# Side-chain swaps in a minibinder against an Spx/MgsR family protein

The target was an Spx/MgsR family RNA polymerase-binding regulatory protein from Pseudomonadota.

Target sequence: MPNVLYGISQCDSVKKARRWLDQREIPYQFHDFRRDGLSLACLQSWLAQQPDLSLLNRKSTTWRQLSAEQQALADNPATLLDVLQQYPTLIKRPVLQTAQRIEVGFSEARYEECFPHAQ

Starting binder sequence: GISDEEFIETKKKIIRIKRKLKRLKRIRRERGLEEDEDLNDEIDDLYEQLFDAQDLVEDYLASQ

This is the structural model for those sequences.
Amino acid sequence: MPNVLYGISQCDSVKKARRWLDQREIPYQFHDFRRDGLSLACLQSWLAQQPDLSLLNRKSTTWRQLSAEQQALADNPATLLDVLQQYPTLIKRPVLQTAQRIEVGFSEARYEECFPHAQ
Amino acid sequence: GISDEEFIETKKKIIRIKRKLKRLKRIRRERGLEEDEDLNDEIDDLYEQLFDAQDLVEDYLASQ
Repeated sequence: MPNVLYGISQCDSVKKARRWLDQREIPYQFHDFRRDGLSLACLQSWLAQQPDLSLLNRKSTTWRQLSAEQQALADNPATLLDVLQQYPTLIKRPVLQTAQRIEVGFSEARYEECFPHAQ
Repeated sequence: GISDEEFIETKKKIIRIKRKLKRLKRIRRERGLEEDEDLNDEIDDLYEQLFDAQDLVEDYLASQ
């Protein structure tokens, strides 16, 4: 199963993640979700796999442009999926999907945990 | 495409974004905040805004 890195190629954290993976020769596919979108099934899988991970980038311009009502819907787990589907630019970058789990954002320590034997 | 007025405002926005990125990245480096999720999220959003703005400017210039 291939590793998939989701994001937008120009983001700083995505560049760091790609550099980290490339330097260790870890194979992955890159999925640009502005270009190729995100499926409902993909979002459902992410939210189900690690429910304690926040996918929501409250520092984004998209977040600041939402009404107070829309922000409240994003803060409600029952409606978060619908909001992310409508506004995918709210999603933190990158999302690394491995065979075992997803990781949200780039952290060298967390990536080392995903690939403990990578050189 | 964008209007001439939007083009001018977009160029001003690019300058503002670059200035903020330089400041935030300096703060991140100086304070050892490379793993701070909120700061990294803000920087990532600014890069997205920068790319979108630069793309609009390039499209406008290509249409002239």

All structures and binding changes were computed, not measured, with each outcome reflecting how a structure prediction model rated the variant's interface.

## Positions along the two helices

Design 1 combined R28N in binder helix 1 with D45G in helix 2, and predicted affinity fell relative to the starting binder, the first baseline. Neither sequence had a reliable pose on the target, so contacts could not explain the drop.

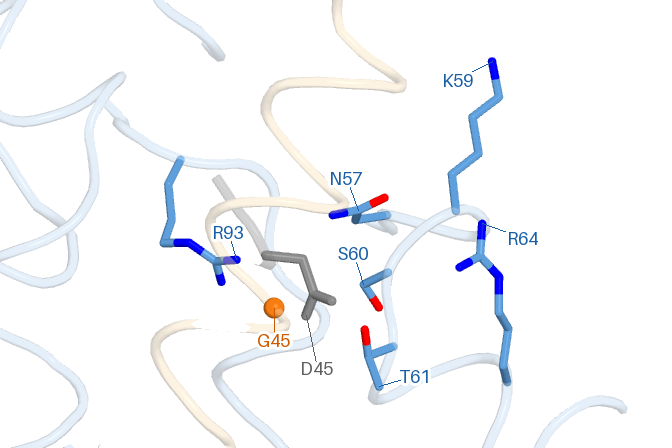
D45G near target Lys59, Ser60 and Thr61, with the old side chain in gray, the new one in orange and target residues in blue. These views use one predicted model apiece and draw its polar contacts as dashes; the discussion ignores those that don't recur across predictions.

Pairing R28N with E37I in helix 2, design 2 also lowered predicted affinity. Both swaps removed a charge, but the pose remained uncertain and neither could be singled out.

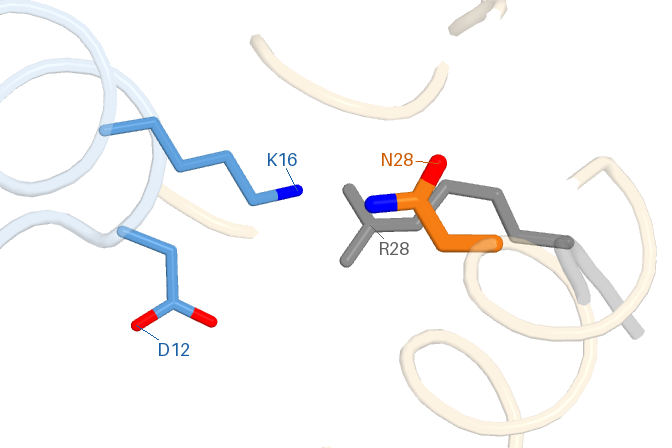
R28N with target Asp12 and Lys16.

With D44I alone, in design 3, predicted affinity fell again. A branched hydrocarbon replaced a carboxylate in helix 2, with no dependable contacts before or after.

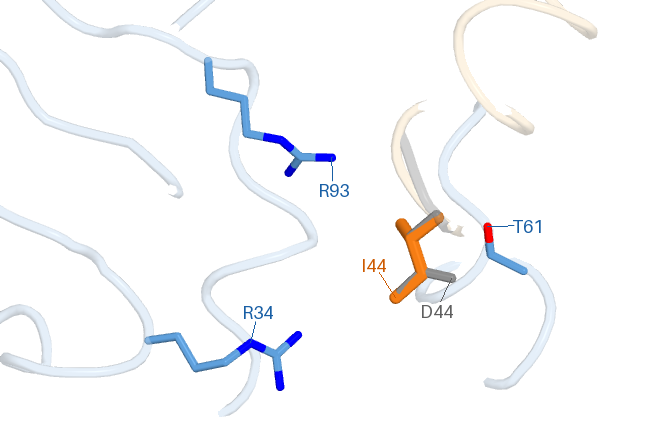
D44I, with the old binder laid onto the new pose, beside target Arg34, Thr61 and Arg93.

Design 4 carried N40S and Q49S, and its predicted affinity was below the baseline's. Shortening these helix 2 amides to serine left the binder's placement unresolved.

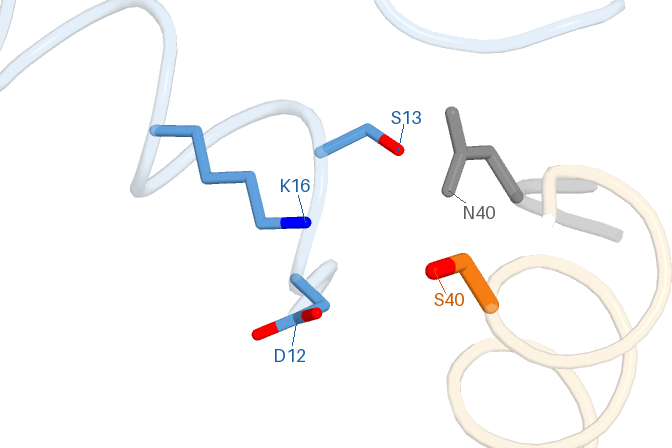
N40S with target Asp12, Ser13 and Lys16.

## The C-terminal part of helix 2

In design 5, F51K and D52L raised predicted affinity. A well-defined pose emerged, with binder Lys51 against target Gln10 and binder Leu52 against target Arg34. Lysine offered a flexible chain with a polar tip beside the glutamine, while leucine could rest on the arginine's hydrocarbon stem. Either swap may have been responsible, and both entered the new baseline.

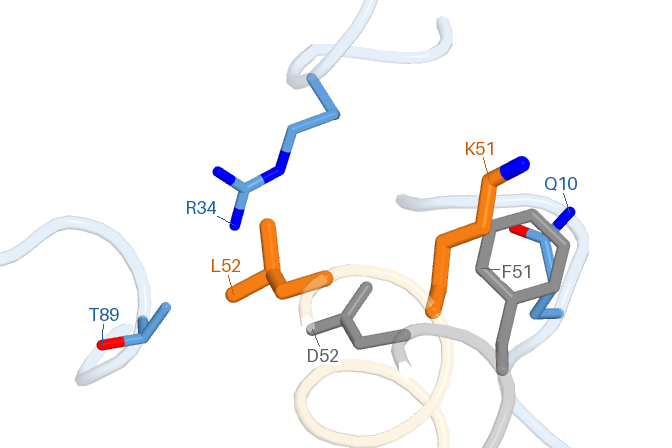
F51K and D52L with target Gln10, Arg34 and Thr89.

## The middle and start of helix 2

D44S, in design 6, sent predicted affinity sharply down. Binder Asp44 had packed against target Cys11 and Ser13, hydrogen bonding to the backbone of Asp12 and Ser13 and to the Ser13 side chain. With serine, the pose became uncertain. Backbone NH groups at the start of a helix, as here on the target, welcome an oxygen acceptor, and serine was probably too short to reach them well.

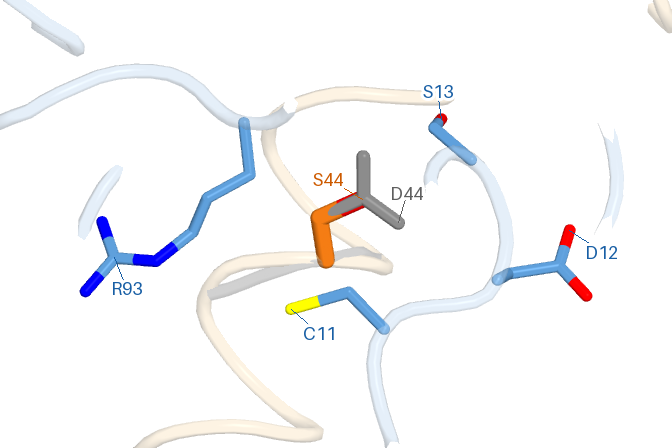
D44S, laid onto the baseline pose, with target Cys11, Asp12, Ser13 and Arg93.

Predicted affinity fell with N40R in design 7. Binder Asn40 had only grazed target Ser13 and Lys16, yet the arginine variant had no reliable pose. A longer, positive side chain near Lys16 may have brought crowding or repulsion.

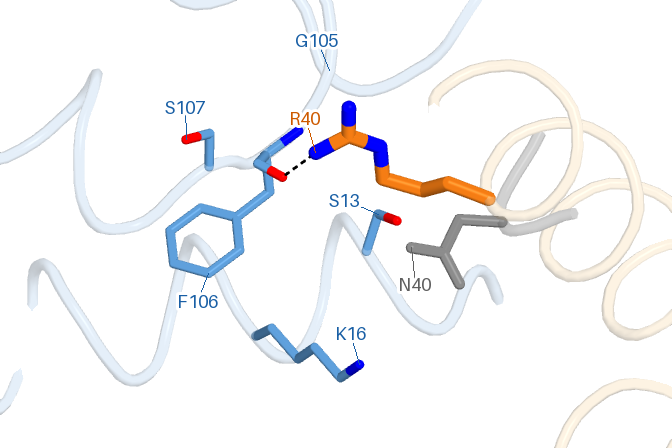
N40R with target Ser13, Lys16 and Ser107.

Design 8 introduced Q49M and L52T, lowering predicted affinity. Binder Gln49 had rested on target Thr61, and binder Leu52 on target Arg34, but the variant could not be placed with confidence. Threonine has less reach and lower helix propensity than leucine, although the methionine could also have contributed.

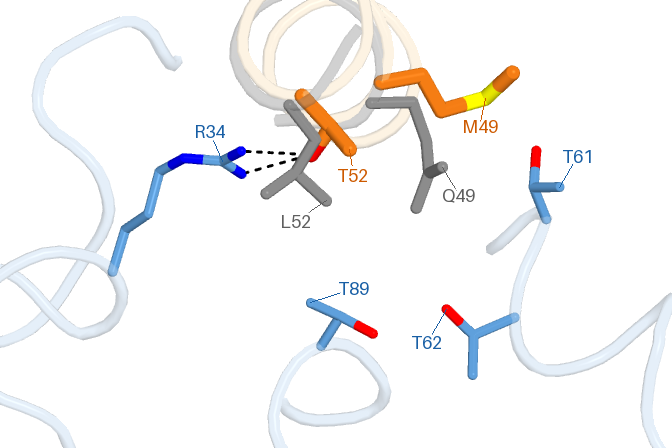
Q49M and L52T with target Arg34, Thr61 and Thr89.

D38V and E48A together, in design 9, brought a fall in predicted affinity. Binder Val38 lay against target Lys59, as the aspartate had. Binder Glu48 had packed on target Ile8 and Thr89 and formed salt bridges with Arg34 and Arg93, whereas alanine only brushed Ile8, Cys11 and those arginines. The salt bridge from binder Asp41 to target Lys92 also disappeared. Underfilling the site at position 48 was a plausible cause, though that swap was not isolated.

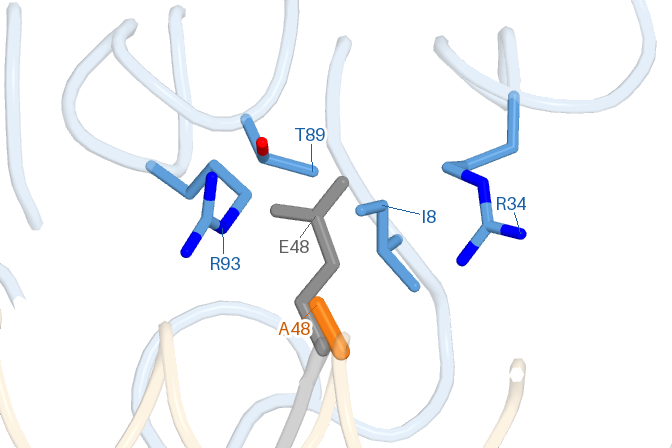
E48A with target Ile8, Arg34, Thr89 and Arg93.

For design 10, with D44R and E48P, predicted affinity fell steeply. No dependable pose remained to replace the hydrogen bonds of binder Asp44 or the packing and salt bridges of Glu48. Arginine is bulky and a poor partner for backbone NH groups, and proline disrupts a helix, so either could have been damaging.

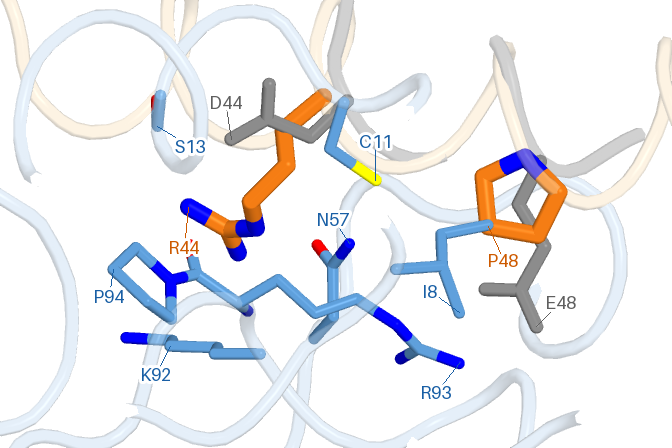
D44R and E48P, laid onto the baseline pose, with target Ile8, Cys11, Ser13 and Arg93.

Design 11 joined E35D, in the binder's connecting loop, to D44Y and showed a large fall in predicted affinity. Binder Glu35 had made no persistent contact, while Asp44 had gripped target residues 11 to 13. The loss of a defined pose therefore more likely came from the tyrosine ring, which could hardly reproduce that compact fit.

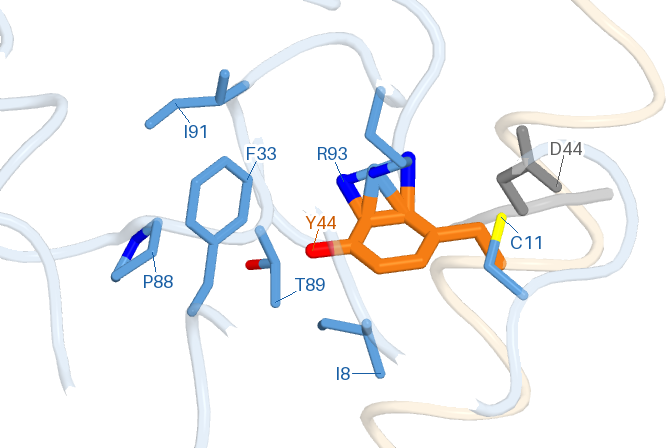
D44Y with target Ile8, Cys11, Thr89 and Arg93.

Predicted affinity dropped heavily when design 12 introduced D41P and D45S. Binder Asp41 had packed on target Asn57 and Lys92, with a backbone hydrogen bond to the former and a salt bridge to the latter. Binder Asp45 had lain against target Ser60 and Thr61, hydrogen bonding to the threonine's backbone and side chain. The variant's placement was uncertain, perhaps because proline distorted the helix or serine fell short of Thr61.

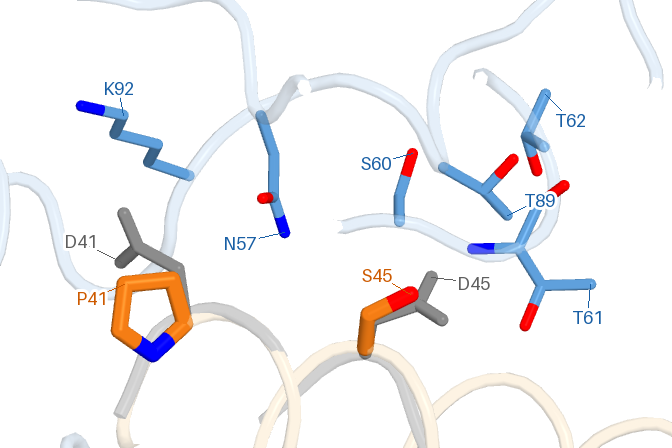
D41P and D45S, laid onto the baseline pose, with target Asn57, Ser60, Thr61 and Lys92.

## Helix 1 and the connecting loop

Design 13 made the helix 1 swaps K20R and R28D, and predicted affinity fell. Binder Lys20 had been near the like-charged target Arg64, while Arg20 made no lasting contact. Binder Arg28 had formed a salt bridge with target Asp12 despite lying close to Lys16, and Asp28 merely skimmed that lysine. Binder Lys25 paired with Asp12 instead, but this and the relief of like-charge contacts apparently did not compensate.

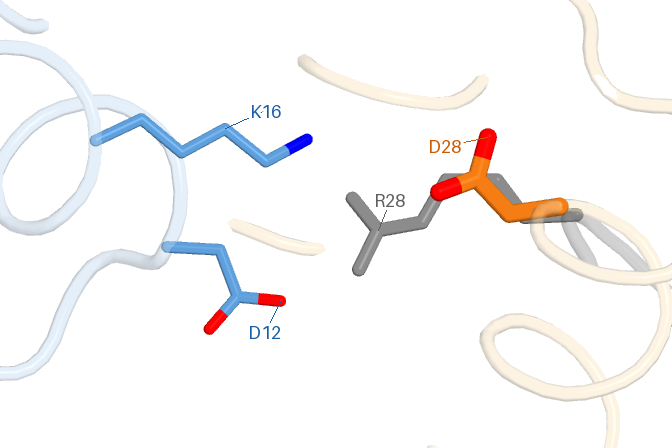
R28D with target Asp12 and Lys16.

E35Q, in design 14, left predicted affinity essentially unchanged. Neither side chain engaged the target consistently, suggesting that this loop charge mattered little in that background. The baseline remained design 5.

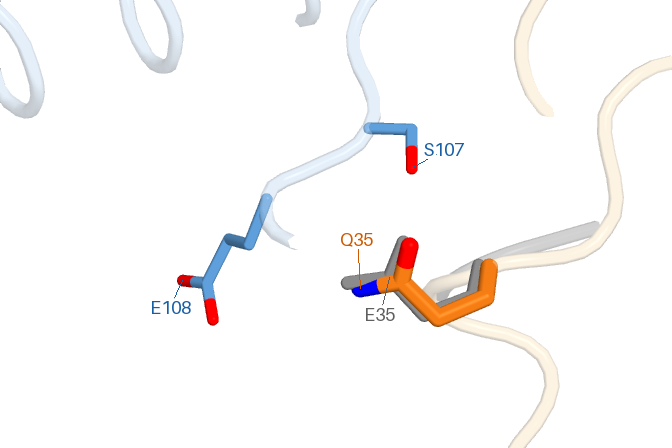
E35Q with target Ser107 and Glu108.

## The face opposite target Ile8 to Ser13

With D44N and E48L in design 15, predicted affinity rose. Binder Asn44 kept the packing on target Cys11 and the hydrogen bonds to Asp12 and Ser13, and added a bond to the backbone of Arg93. An amide is about the size of a carboxylate but can donate as well as accept, which plausibly allowed this. Binder Leu48 gave up the salt bridges but, unlike alanine, retained packing on target Ile8 and Thr89, suggesting that filling the site mattered more than charge.

Elsewhere, binder Ile43 came to rest on target Asp12, while binder Glu37 lost its salt bridge to target Arg110 and binder Tyr47 left target Gln10. Both swaps were carried into the baseline, their separate contributions unknown.

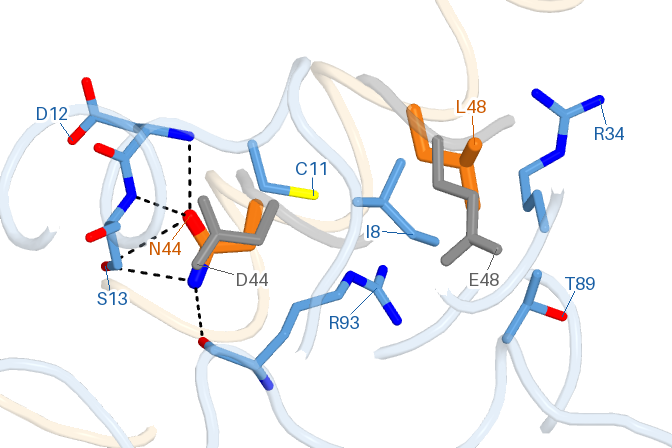
D44N and E48L with target Ile8, Cys11, Asp12, Ser13, Thr89 and Arg93.

Design 16 added Y47N, and predicted affinity rose sharply. Binder Tyr47 had simply leaned on target Asp12, whereas asparagine packed against Cys11 and hydrogen bonded to the Asp12 backbone. The short amide apparently suited this stretch of exposed backbone much better than a ring. This design became the baseline.

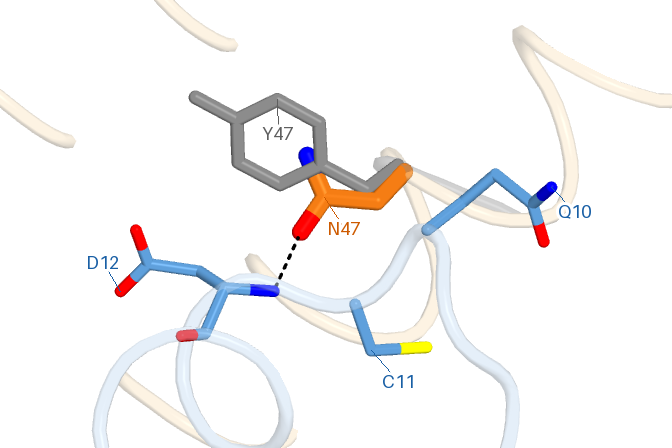
Y47N with target Gln10, Cys11 and Asp12.

## The loop and the start of helix 2

E35K and D41T, in design 17, caused a large fall in predicted affinity. In the baseline, binder Glu35 now packed on and hydrogen bonded to target Ser107. Binder Asp41 lay against target Asn57, Lys59 and Lys92, keeping its backbone bond to Asn57. The variant had no reliable pose, possibly because both swaps removed acids facing a largely basic surface.

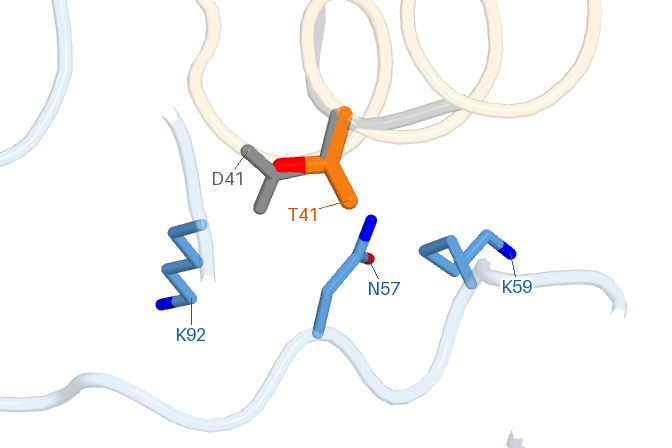
D41T, laid onto the baseline pose, with target Asn57, Lys59 and Lys92.

## The complete interface

Design 16 was the best overall, carrying D44N, Y47N, E48L, F51K and D52L. It had a confidently modelled interface and far higher predicted affinity than the starting binder.

Final binder sequence: GISDEEFIETKKKIIRIKRKLKRLKRIRRERGLEEDEDLNDEINDLNLQLKLAQDLVEDYLASQ

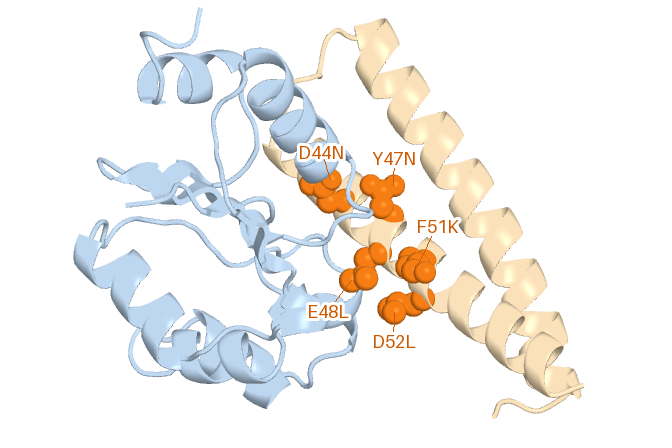
The final complex, with the target in pale blue, the binder in pale orange and side chains that differ from the start as orange spheres.

The predictions favored an interface carried by binder helix 2, with short side chains hydrogen bonding to the target's backbone: Asn44 to Asp12, Ser13 and Arg93, Asn47 to Asp12, and Asp45 to Thr61. Position 48 suited a side chain large enough to pack, with leucine covering target Ile8, Arg34 and Thr89. Binder Asp41 sat among target Asn57, Lys59 and Lys92, while binder Gln49 and Lys51 rested on target Thr61 and Gln10, respectively. Binder Leu52 was retained but had no steady contact in the final model.

Around this core, the favored design matched charges, pairing binder Arg28 with target Asp12, binder Glu34 with target Lys16 and, once again, binder Glu37 with target Arg110. The predictions argued against serine or bulky residues at binder position 44, tyrosine at 47 and arginine at 40. Less directly, since these swaps came in pairs, they disfavored proline within helix 2, alanine at 48 and loss of the acids at 41 and 45 or the arginine at 28.